# Shaping a minibinder against a Reichenbachiella AIG2-like protein

The target is a gamma-glutamylcyclotransferase AIG2-like domain-containing protein from an unclassified Reichenbachiella, possibly just one domain of it.

Target sequence: MNTTQRLFVYGTLLQSHDNPYARLLRANARYLADGIFQGKLYQVDVYPGVLSSADPSHQVHGQVYEFDKANADQVLIQLDAYEGIGPDFSWPHEYVRESASIHCGEKTYTCWVYLYNRRVAEHQWIASGRFI

Its site consists largely of loops, with helical and strand residues alongside, and mixes aromatic rings with charged side chains. Our 84-residue minibinder meets it mainly through its first helix.

Starting binder: SEESRRLSILYFTRKVLKNAISKAGSISKENGELILVPKDPSLPSKPVEEFFDEVVEEIKEFYPDDAEDVEEFKDEALEAYRAQ

The predicted pose of the binder on its target:
């Protein structure tokens, strides 16, 4: 059974960004809520990545978008390619897309999240959990 | 703002160029020069700068409103790889 799909974004796909893939997301999904992912945000290049964390004090701030059920898979394939995921990309991929719980006030949503899939150094940690 | 939009294009350009390398092959440093070594061994190696020029021309065709910024940030991406 296929249900409404959601994506949690924390980096270059945030509403404040004006690039081709941020525009693609906003054209095909609607903002649902601000949310928190239990994880650590890293400056992996000029752009960020996140790793999950077992420490509940580790918070990554972002936004949840909700897709129209009819088009979600097609848009997610394009976003996957932007994140370096797909059969044509060298393995291991820079990101992986995984399902996670996102806390939005008192509500929790199951969302897709692009998790960083390479090594990070702790000096790259963005302690605020917010990407600008 | 214009400044915020430019930064967003910087991030986009860096990611797209990095992804283009990932699809095409890997980078080797030969005599201080960055060389793209294709995954397909029948294809010739080429300078990374030449490869980035090709990718950026394609981006500019699809996203003409972003073309000037993408061209500028191509050079920044190249410098970042040279520093590694």
């Amino acid at each position: 059974m296929n249900t409404t799909q959601r994506l949690f974004v924390y980096g270059t796909l945030l509403q404040s960004h004006d690039n081709p893939y941020a525009r693609l997301l906003r054209a095909n999904a609607r903002y649902l809520a601000d949310g928190i992912f239990q994880g650590k945000l890293y400056q992996v290049d000029v752009y960020p990545g996140v790793l999950s964390s077992a420490d509940p004090s580790h918070q990554v701030h972002g936004q949840v978008y909700e897709f129209d059920k009819a088009n979600a898979d097609q848009v997610l394939i394009q976003l996957d390619a932007y994140e370096g995921i797909g059969p044509d990309f060298s393995w291991p991929h820079e990101y992986v897309r995984e399902s996670a719980s996102i806390h939005c006030g008192e509500k929790t949503y199951t969302c897709w999240v692009y998790l960083y899939n390479r090594r990070v150094a702790e000096h790259q940690w963005i302690a605020s959990g917010r990407f600008i | 703002s214009e400044e915020s939009r430019r930064l967003s294009i910087l991030y986009f350009t860096r990611k797209v160029l990095k992804n283009a390398i990932s699809k095409a092959g890997s980078i080797s440093k030969e005599n201080g020069e960055l060389i793209l070594v294709p995954k397909d061994p029948s294809l010739p190696s080429k300078p990374v700068e030449e490869f980035f020029d090709e990718v950026v021309e394609e981006i500019k065709e699809f996203y003409p409103d972003d073309a000037e910024d993408v061209e500028e940030f191509k050079d920044e991406a190249l410098e970042a790889y040279r520093a590694q």

All structures and binding effects here come from computation, not laboratory measurement. Mutations always refer to the binder, and each variant is made from and compared with the incumbent, the best design so far.

## Tyr11Trp, Tyr63Gln, Asp66Ser

Does this variant hold the target more tightly? Seemingly not; its predicted grip stays similar.

The larger Trp11 keeps tyrosine's contacts with target Thr12, His17, Val46 and Phe131, and adds Tyr47 and Ile132. Gln63 still touches target Pro20, but Ser66 gives up a salt bridge to target Arg23. Gains and losses may cancel, and the starting design stays.

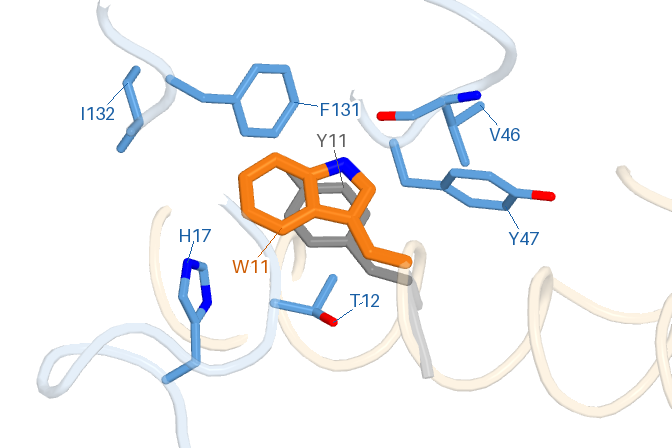
Tyr11Trp near target His17, Val46 and Phe131, with the old side chain gray, the new one orange and target residues blue. Here and below, any dashes link polar atoms that lie close in one sampled model; only those that persist from model to model count as bonds in the text.

## Tyr11Ser, Phe12Leu, Arg14Glu

Is this variant affinity-enhancing, affinity-reducing or neutral? Affinity-reducing, by prediction.

On the first helix, Ser11 abandons the ring's contacts and Leu12 loses target Asn19. Glu14 puts a negative charge beside target Asp45, where arginine forms a salt bridge. Poorer packing and repulsion could both contribute.

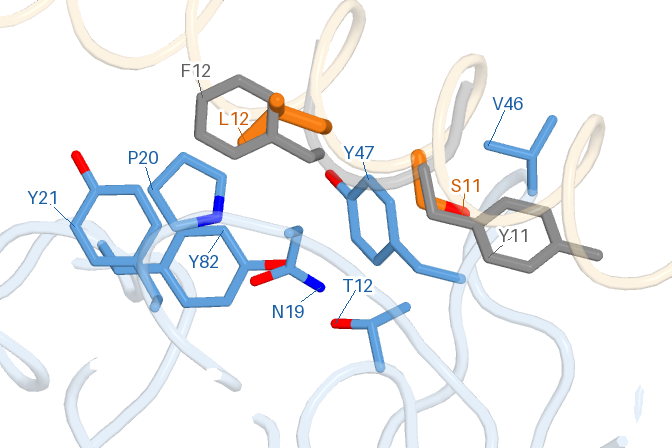
Tyr11Ser and Phe12Leu near target Pro20, Tyr21 and Val46.

## Arg5Ala, Lys15Trp, Asn19Asp, Lys23Tyr

Should we expect binding to be kept, gained or lost? Much of it is likely to be lost.

No reliable bound arrangement emerges, so we can only consider what is removed. In the incumbent, Lys15 pairs with target Glu83, and Asn19 hydrogen-bonds to the backbone of target Ala81 and Tyr82. Aspartate lacks asparagine's hydrogen-bond donor, one possible cause among several.

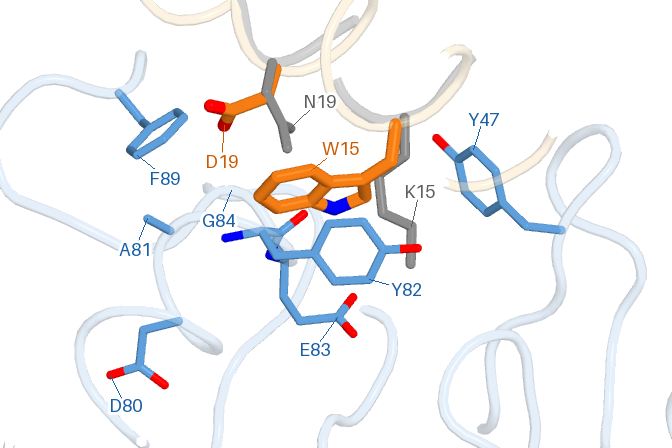
Lys15Trp and Asn19Asp, laid onto the earlier design's pose, near target Ala81, Tyr82 and Glu83.

## Tyr11Phe, Lys15Tyr, Tyr63Leu

What do these mutations do to complex formation? It is predicted to be favoured.

Phe11 keeps its neighbours without the hydroxyl and also reaches target Ile132. Tyr15 lies against target Tyr47 and Tyr82, replacing the salt bridge to Glu83 with a hydrogen bond. In a loop, Leu63 lets go of target Pro20, while the unchanged Leu10 now meets target Val46. Better hydrophobic packing may explain the gain, and all three mutations enter the new incumbent.

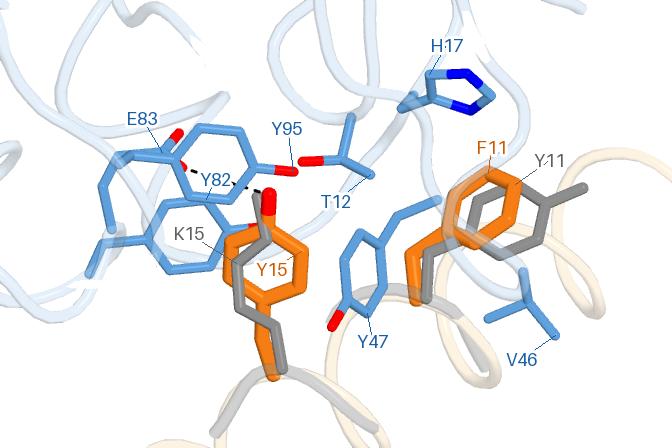
Tyr11Phe and Lys15Tyr near target Val46, Tyr47, Tyr82 and Glu83.

## Ser8Asp, Leu10Lys, Arg14Ala

Is the target held more tightly now? Seemingly not; the modelled grip loosens greatly.

Asp8 adds a hydrogen bond to target His17, and Lys10 still touches target Val46. Ala14, however, forfeits the Asp45 salt bridge and its own Val46 contact. Arginine's removal is a plausible culprit, though it is not tested alone.

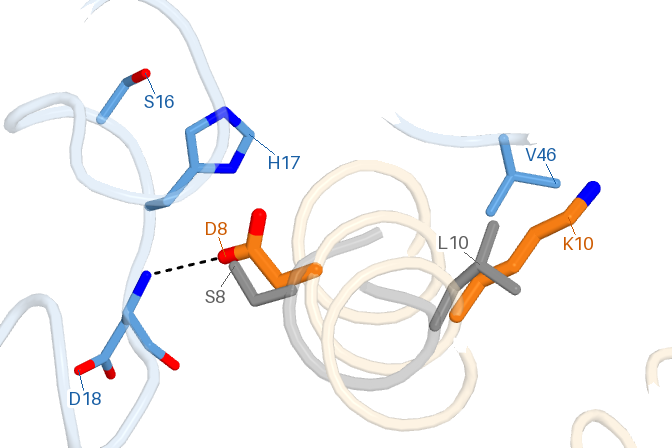
Ser8Asp and Leu10Lys near target His17, Asp18 and Val46.

## Ser8Asp, Tyr15Lys, Val16Gln, Leu36Phe

How would you classify this variant's effect on affinity? Enhancing, as computed.

Asp8 again hydrogen-bonds to target His17, and the restored Lys15 recovers its salt bridge to Glu83. Gln16 only grazes target Tyr21 and Tyr82, while Phe36, on a strand, makes no lasting contact. Binder Arg5 now pairs with target Asp18, and binder Phe12 reaches Tyr82. The added polar pairings may help. This variant becomes the incumbent, with all four mutations carried forward.

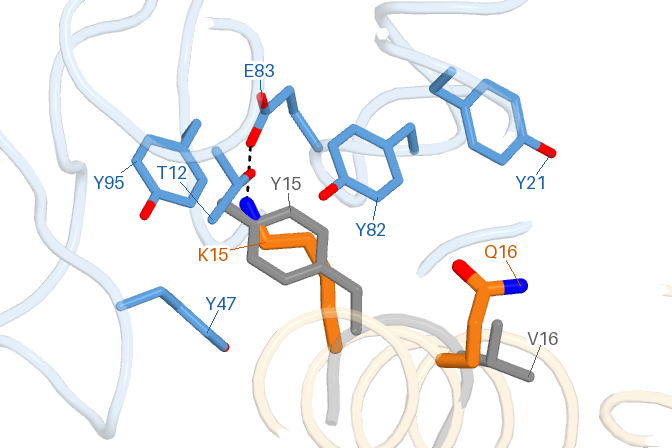
Tyr15Lys and Val16Gln near target Tyr21, Tyr47, Tyr82 and Glu83.

## Arg5Lys, Asp8Glu, Lys23Glu

Is this variant expected to keep, gain or lose binding? It is likely to lose some.

Lys5 retains the charge but not the salt bridge to target Asp18, while Glu8 still bonds to His17. Glu23 brings a negative charge close to target Asp88, suggesting repulsion at that end of the helix.

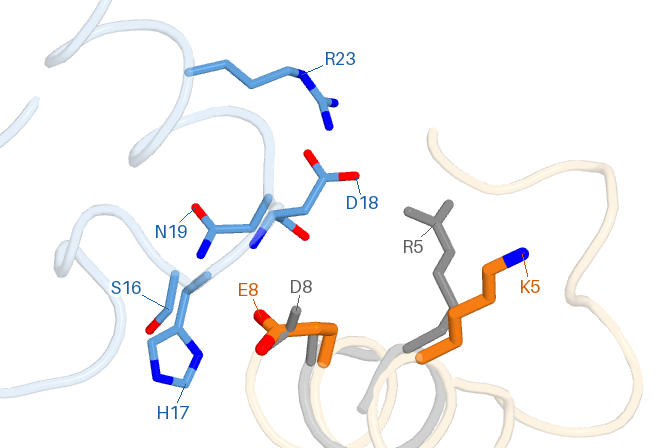
Asp8Glu and Arg5Lys near target His17, Asp18 and Arg23.

## Arg5Thr, Lys15Ile, Lys39Leu

What would you predict for complex formation? The prediction is that it is disfavoured.

Thr5 loses target Asp18. Ile15 still rests on target Tyr47 and Tyr82 but cannot pair with Glu83. Leu39, in a loop, drops lysine's hydrogen bonds to target Asp88 and Ser90. Nonpolar contact alone seems a poor replacement for these polar links.

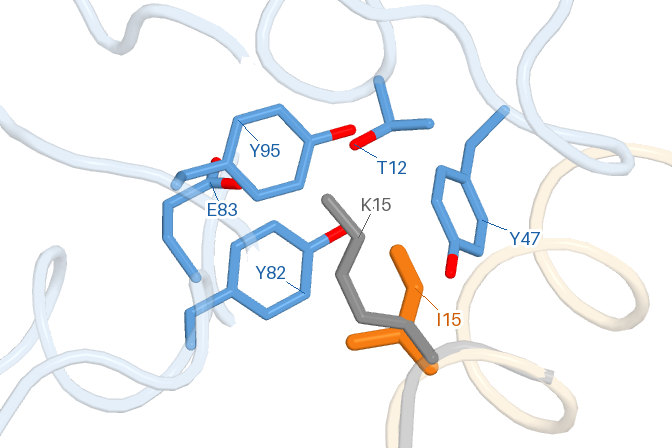
Lys15Ile near target Tyr47, Tyr82 and Glu83.

## Leu10Thr, Phe11Val, Lys15Glu, Lys23Arg

Does the grip on the target tighten? Apparently not; it is predicted to loosen sharply.

The complex cannot be modelled with confidence. Judging from the incumbent, Thr10 and Val11 would offer less surface to target Val46, and Glu15 would face the like-charged Glu83.

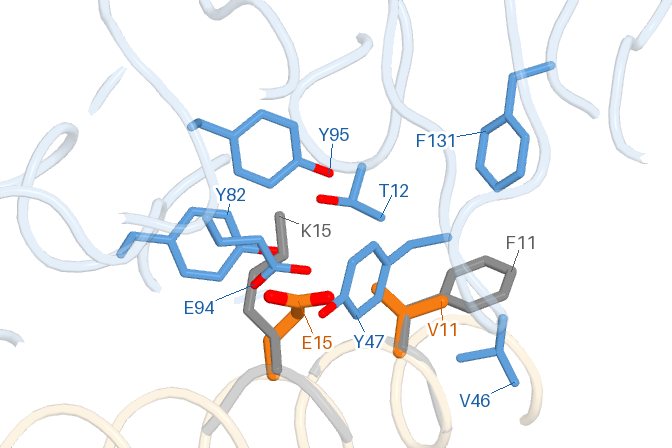
Phe11Val and Lys15Glu, laid onto the earlier design's pose, near target Val46, Tyr47 and Phe131.

## Phe11Tyr, Lys15Val, Gly25Tyr, Lys39Tyr

Would you call this variant enhancing, reducing or neutral? Strongly affinity-reducing, in the model.

No trustworthy placement is found. Tyrosine already fits position 11 in the starting design, so suspicion falls more on losing the polar contacts of Lys15 and Lys39, or on adding bulk at loop position 25, near target Ser90.

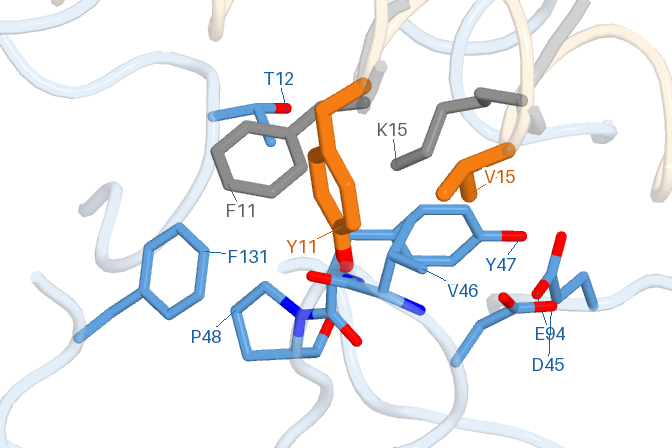
Phe11Tyr and Lys15Val, laid onto the earlier design's pose, near target Val46, Tyr47 and Phe131.

## Phe12Trp, Asn19Thr, Ser22Leu

Will binding be kept, gained or lost? A loss is expected.

Trp12 preserves phenylalanine's contacts. The shorter Thr19 merely brushes target Ala81 and Tyr82, without asparagine's hydrogen bonds. Leu22 retains its main-chain bonds to target Ser90 but has no hydroxyl to contribute. The missing hydrogen bonds offer a likely explanation.

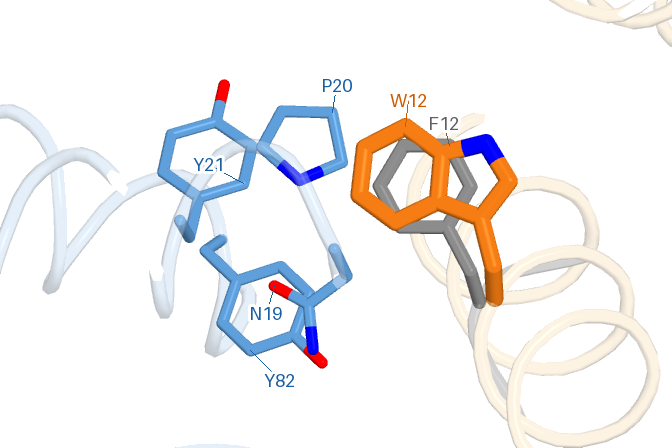
Phe12Trp near target Asn19, Pro20, Tyr21 and Tyr82.

## Leu10Trp, Lys18His, Phe62Tyr

How does complex formation respond? It is predicted to be essentially unaffected.

Trp10 takes over the contact with target Val46, and Tyr62, on the second helix, skims target Pro20. His18 trades salt bridges with target Asp45 and Glu94 for a hydrogen bond to Asp45, but also escapes the like charge of Arg118. These effects may balance, and the incumbent stays.

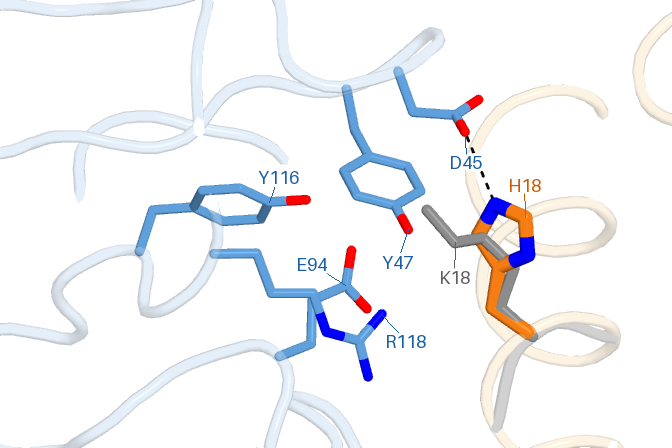
Lys18His near target Asp45, Tyr47, Glu94 and Arg118.

## Asp8Met, Arg14His, Ser22Asp, Phe62Thr

Does this variant cling more firmly? Seemingly not; its computed hold is far weaker.

Asp22 gains a salt bridge to target Arg118, and Thr62 touches Pro20. But Met8 loses the hydrogen bonds to target His17 and Asp18, and His14 keeps only Val46, losing Asp45 and Tyr47. The new pairing apparently cannot compensate.

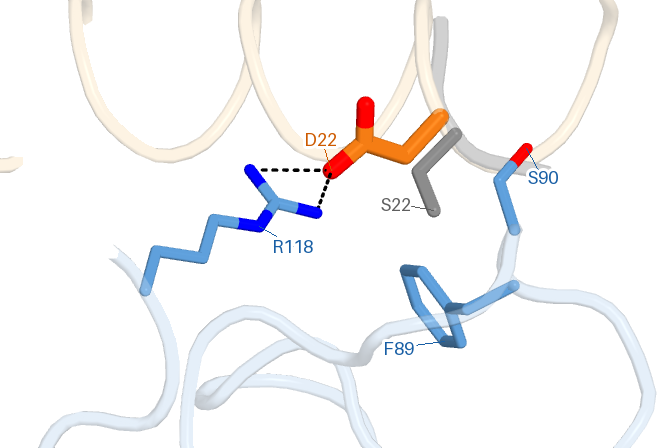
Ser22Asp near target Phe89, Ser90 and Arg118.

## Phe12Val, Arg14Lys, Lys15Trp

Enhancing, reducing or neutral for affinity? Predicted to be strongly reducing.

No dependable complex is obtained. Val12 removes the ring lying against target Pro20 and Tyr21, Lys14 lacks arginine's broad guanidinium group, and Trp15 cannot form the Glu83 salt bridge. We cannot separate their effects.

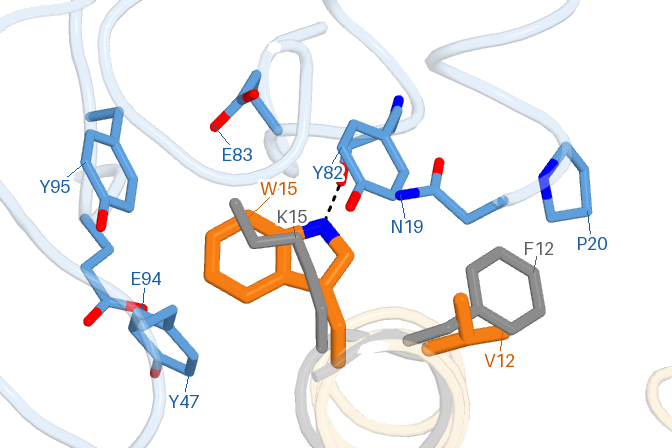
Lys15Trp and Phe12Val near target Pro20, Tyr47, Tyr82 and Glu83.

## Leu10Gly, Phe12Tyr, Arg14Tyr

Do you expect binding to hold, rise or fall? It is likely to fall steeply.

Gly10 loses target Val46 and may destabilise the helix. Tyr12 keeps target Pro20 and Tyr21 but loses Asn19 and Tyr82. Tyr14 touches Asp45 without a salt bridge, suggesting that bulk alone does not replace arginine.

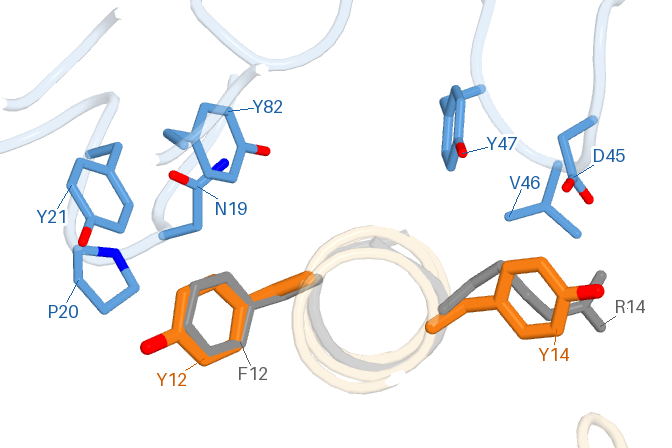
Phe12Tyr and Arg14Tyr near target Pro20, Tyr21, Asp45 and Val46.

## Asp8Asn, Phe12Trp, Lys15Ile

What is the outlook for complex formation? Disfavoured, according to the prediction.

Asn8 loses the hydrogen bond to target His17, Trp12 loses target Asn19, and Ile15 again gives up Glu83. The salt bridges from binder Arg5 to target Asp18 and binder Lys18 to target Asp45 also vanish, so the cost may spread beyond the mutated positions.

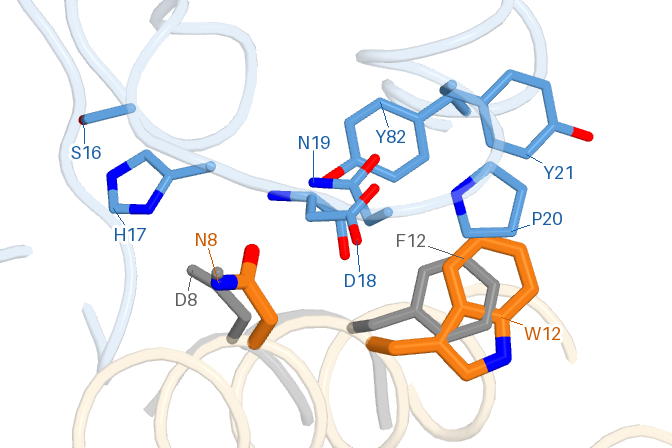
Phe12Trp and Asp8Asn near target His17, Asp18, Pro20 and Tyr21.

## Asp8Arg, Phe11Gln, Lys15Met

Is the hold on the target any tighter? It seems not; the modelled hold slackens greatly.

Arg8 bonds to the backbone of target Ser16 instead of to His17 and Asp18. Gln11 gains a hydrogen bond to the Val46 backbone but loses His17. Met15 touches target Glu83 with no charge to offer. The new bonds appear not to repay the lost ring and salt bridges.

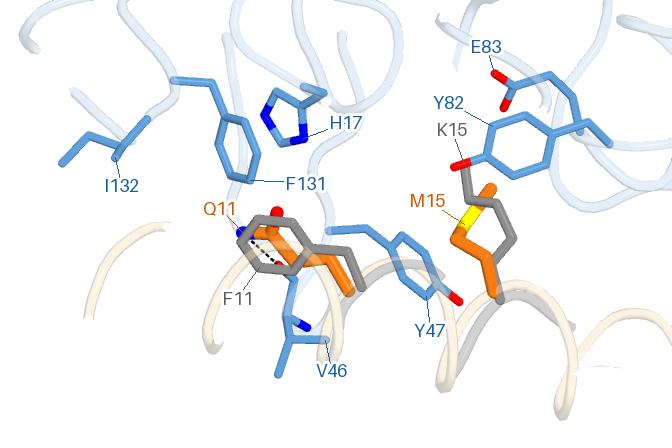
Phe11Gln and Lys15Met near target His17, Val46, Glu83 and Phe131.

## Arg5Glu, Asp8Tyr, Lys23Pro

Which class of affinity effect fits here? Strongly reducing, as predicted.

Glu5 loses target Asp18, and Tyr8 leaves its hydrogen bonds behind to lie against target Asn19 and Pro20, which binder Phe12 no longer touches. Tyrosine may be crowding that ring out. Pro23 loses target Phe89 and could distort the helix end.

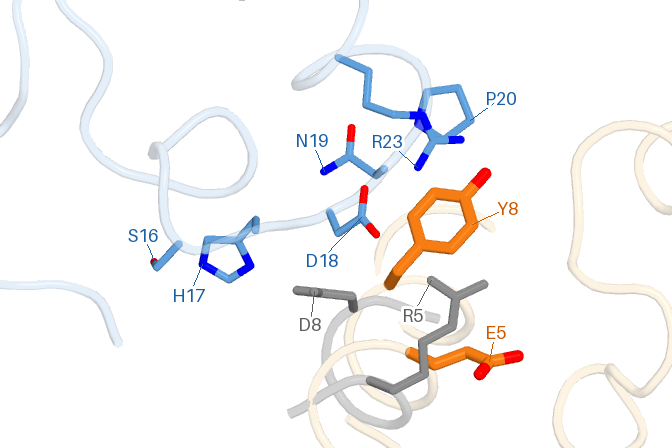
Asp8Tyr and Arg5Glu near target His17, Asp18, Asn19 and Pro20.

## Phe11Tyr, Phe12Asp, Ser22Lys, Asp66Glu

Is binding likely to be kept, gained or lost? A large loss is predicted.

Tyr11 keeps the same neighbours, and position 66 remains out of contact. Asp12 loses all of phenylalanine's packing, while Lys22 approaches the positive target Arg118. The vacated aromatic patch and the repulsion are both plausible causes.

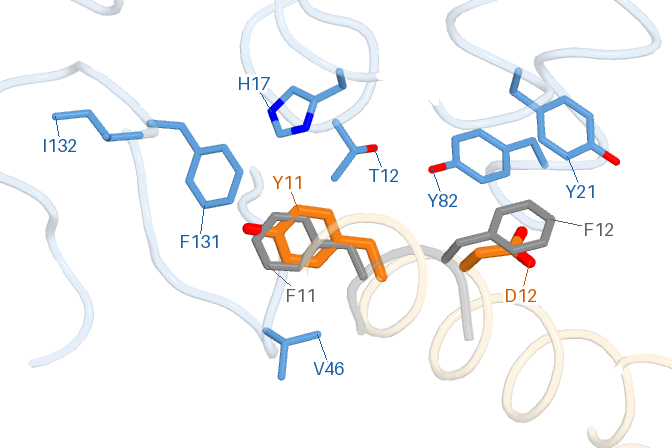
Phe11Tyr and Phe12Asp near target His17, Tyr21, Val46 and Tyr82.

## The resulting design

The best design overall is the incumbent carrying Ser8Asp, Tyr11Phe, Val16Gln, Leu36Phe and Tyr63Leu relative to the start. It is predicted to bind far better than the starting design, with a confidently modelled interface.

Final binder: SEESRRLDILFFTRKQLKNAISKAGSISKENGELIFVPKDPSLPSKPVEEFFDEVVEEIKEFLPDDAEDVEEFKDEALEAYRAQ

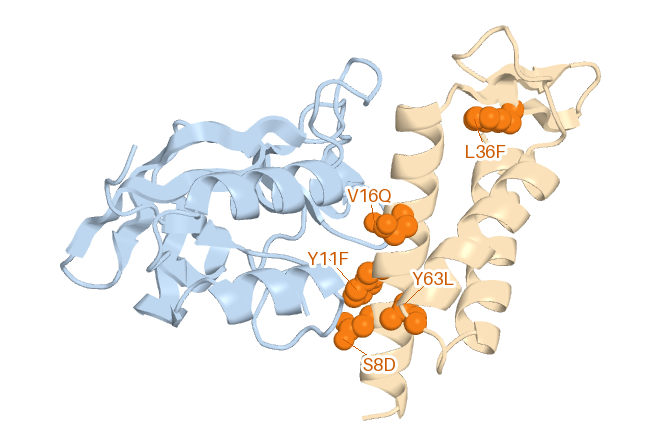
The whole final complex, with the target pale blue, the binder pale orange and side chains that differ from the start as orange spheres.

## What does this target want from a binder?

Since mutations come in groups, each preference is an inference. The predictions favour a helix with aromatic rings at positions 11 and 12, the first against target Val46 and Phe131, the second against Pro20 and Tyr21. Phenylalanine suits both, and a large hydrophobic residue at position 10 adds contact with Val46.

Around these, they favour Arg14 for target Asp45, Lys15 for Glu83 and Arg5 for Asp18. Tyrosine also appears workable at position 15, and histidine can apparently stand in for Lys18. Hydrogen bonds complete the interface: Asp8 to target His17, Asn19 to the Ala81 and Tyr82 backbone, and Ser22 and Lys39 to Ser90.

The predictions argue against shrinking either ring, replacing Arg14, putting aliphatic residues at position 15 or bulky ones at position 8, and placing like charges beside target Asp45, Glu83 or Asp88.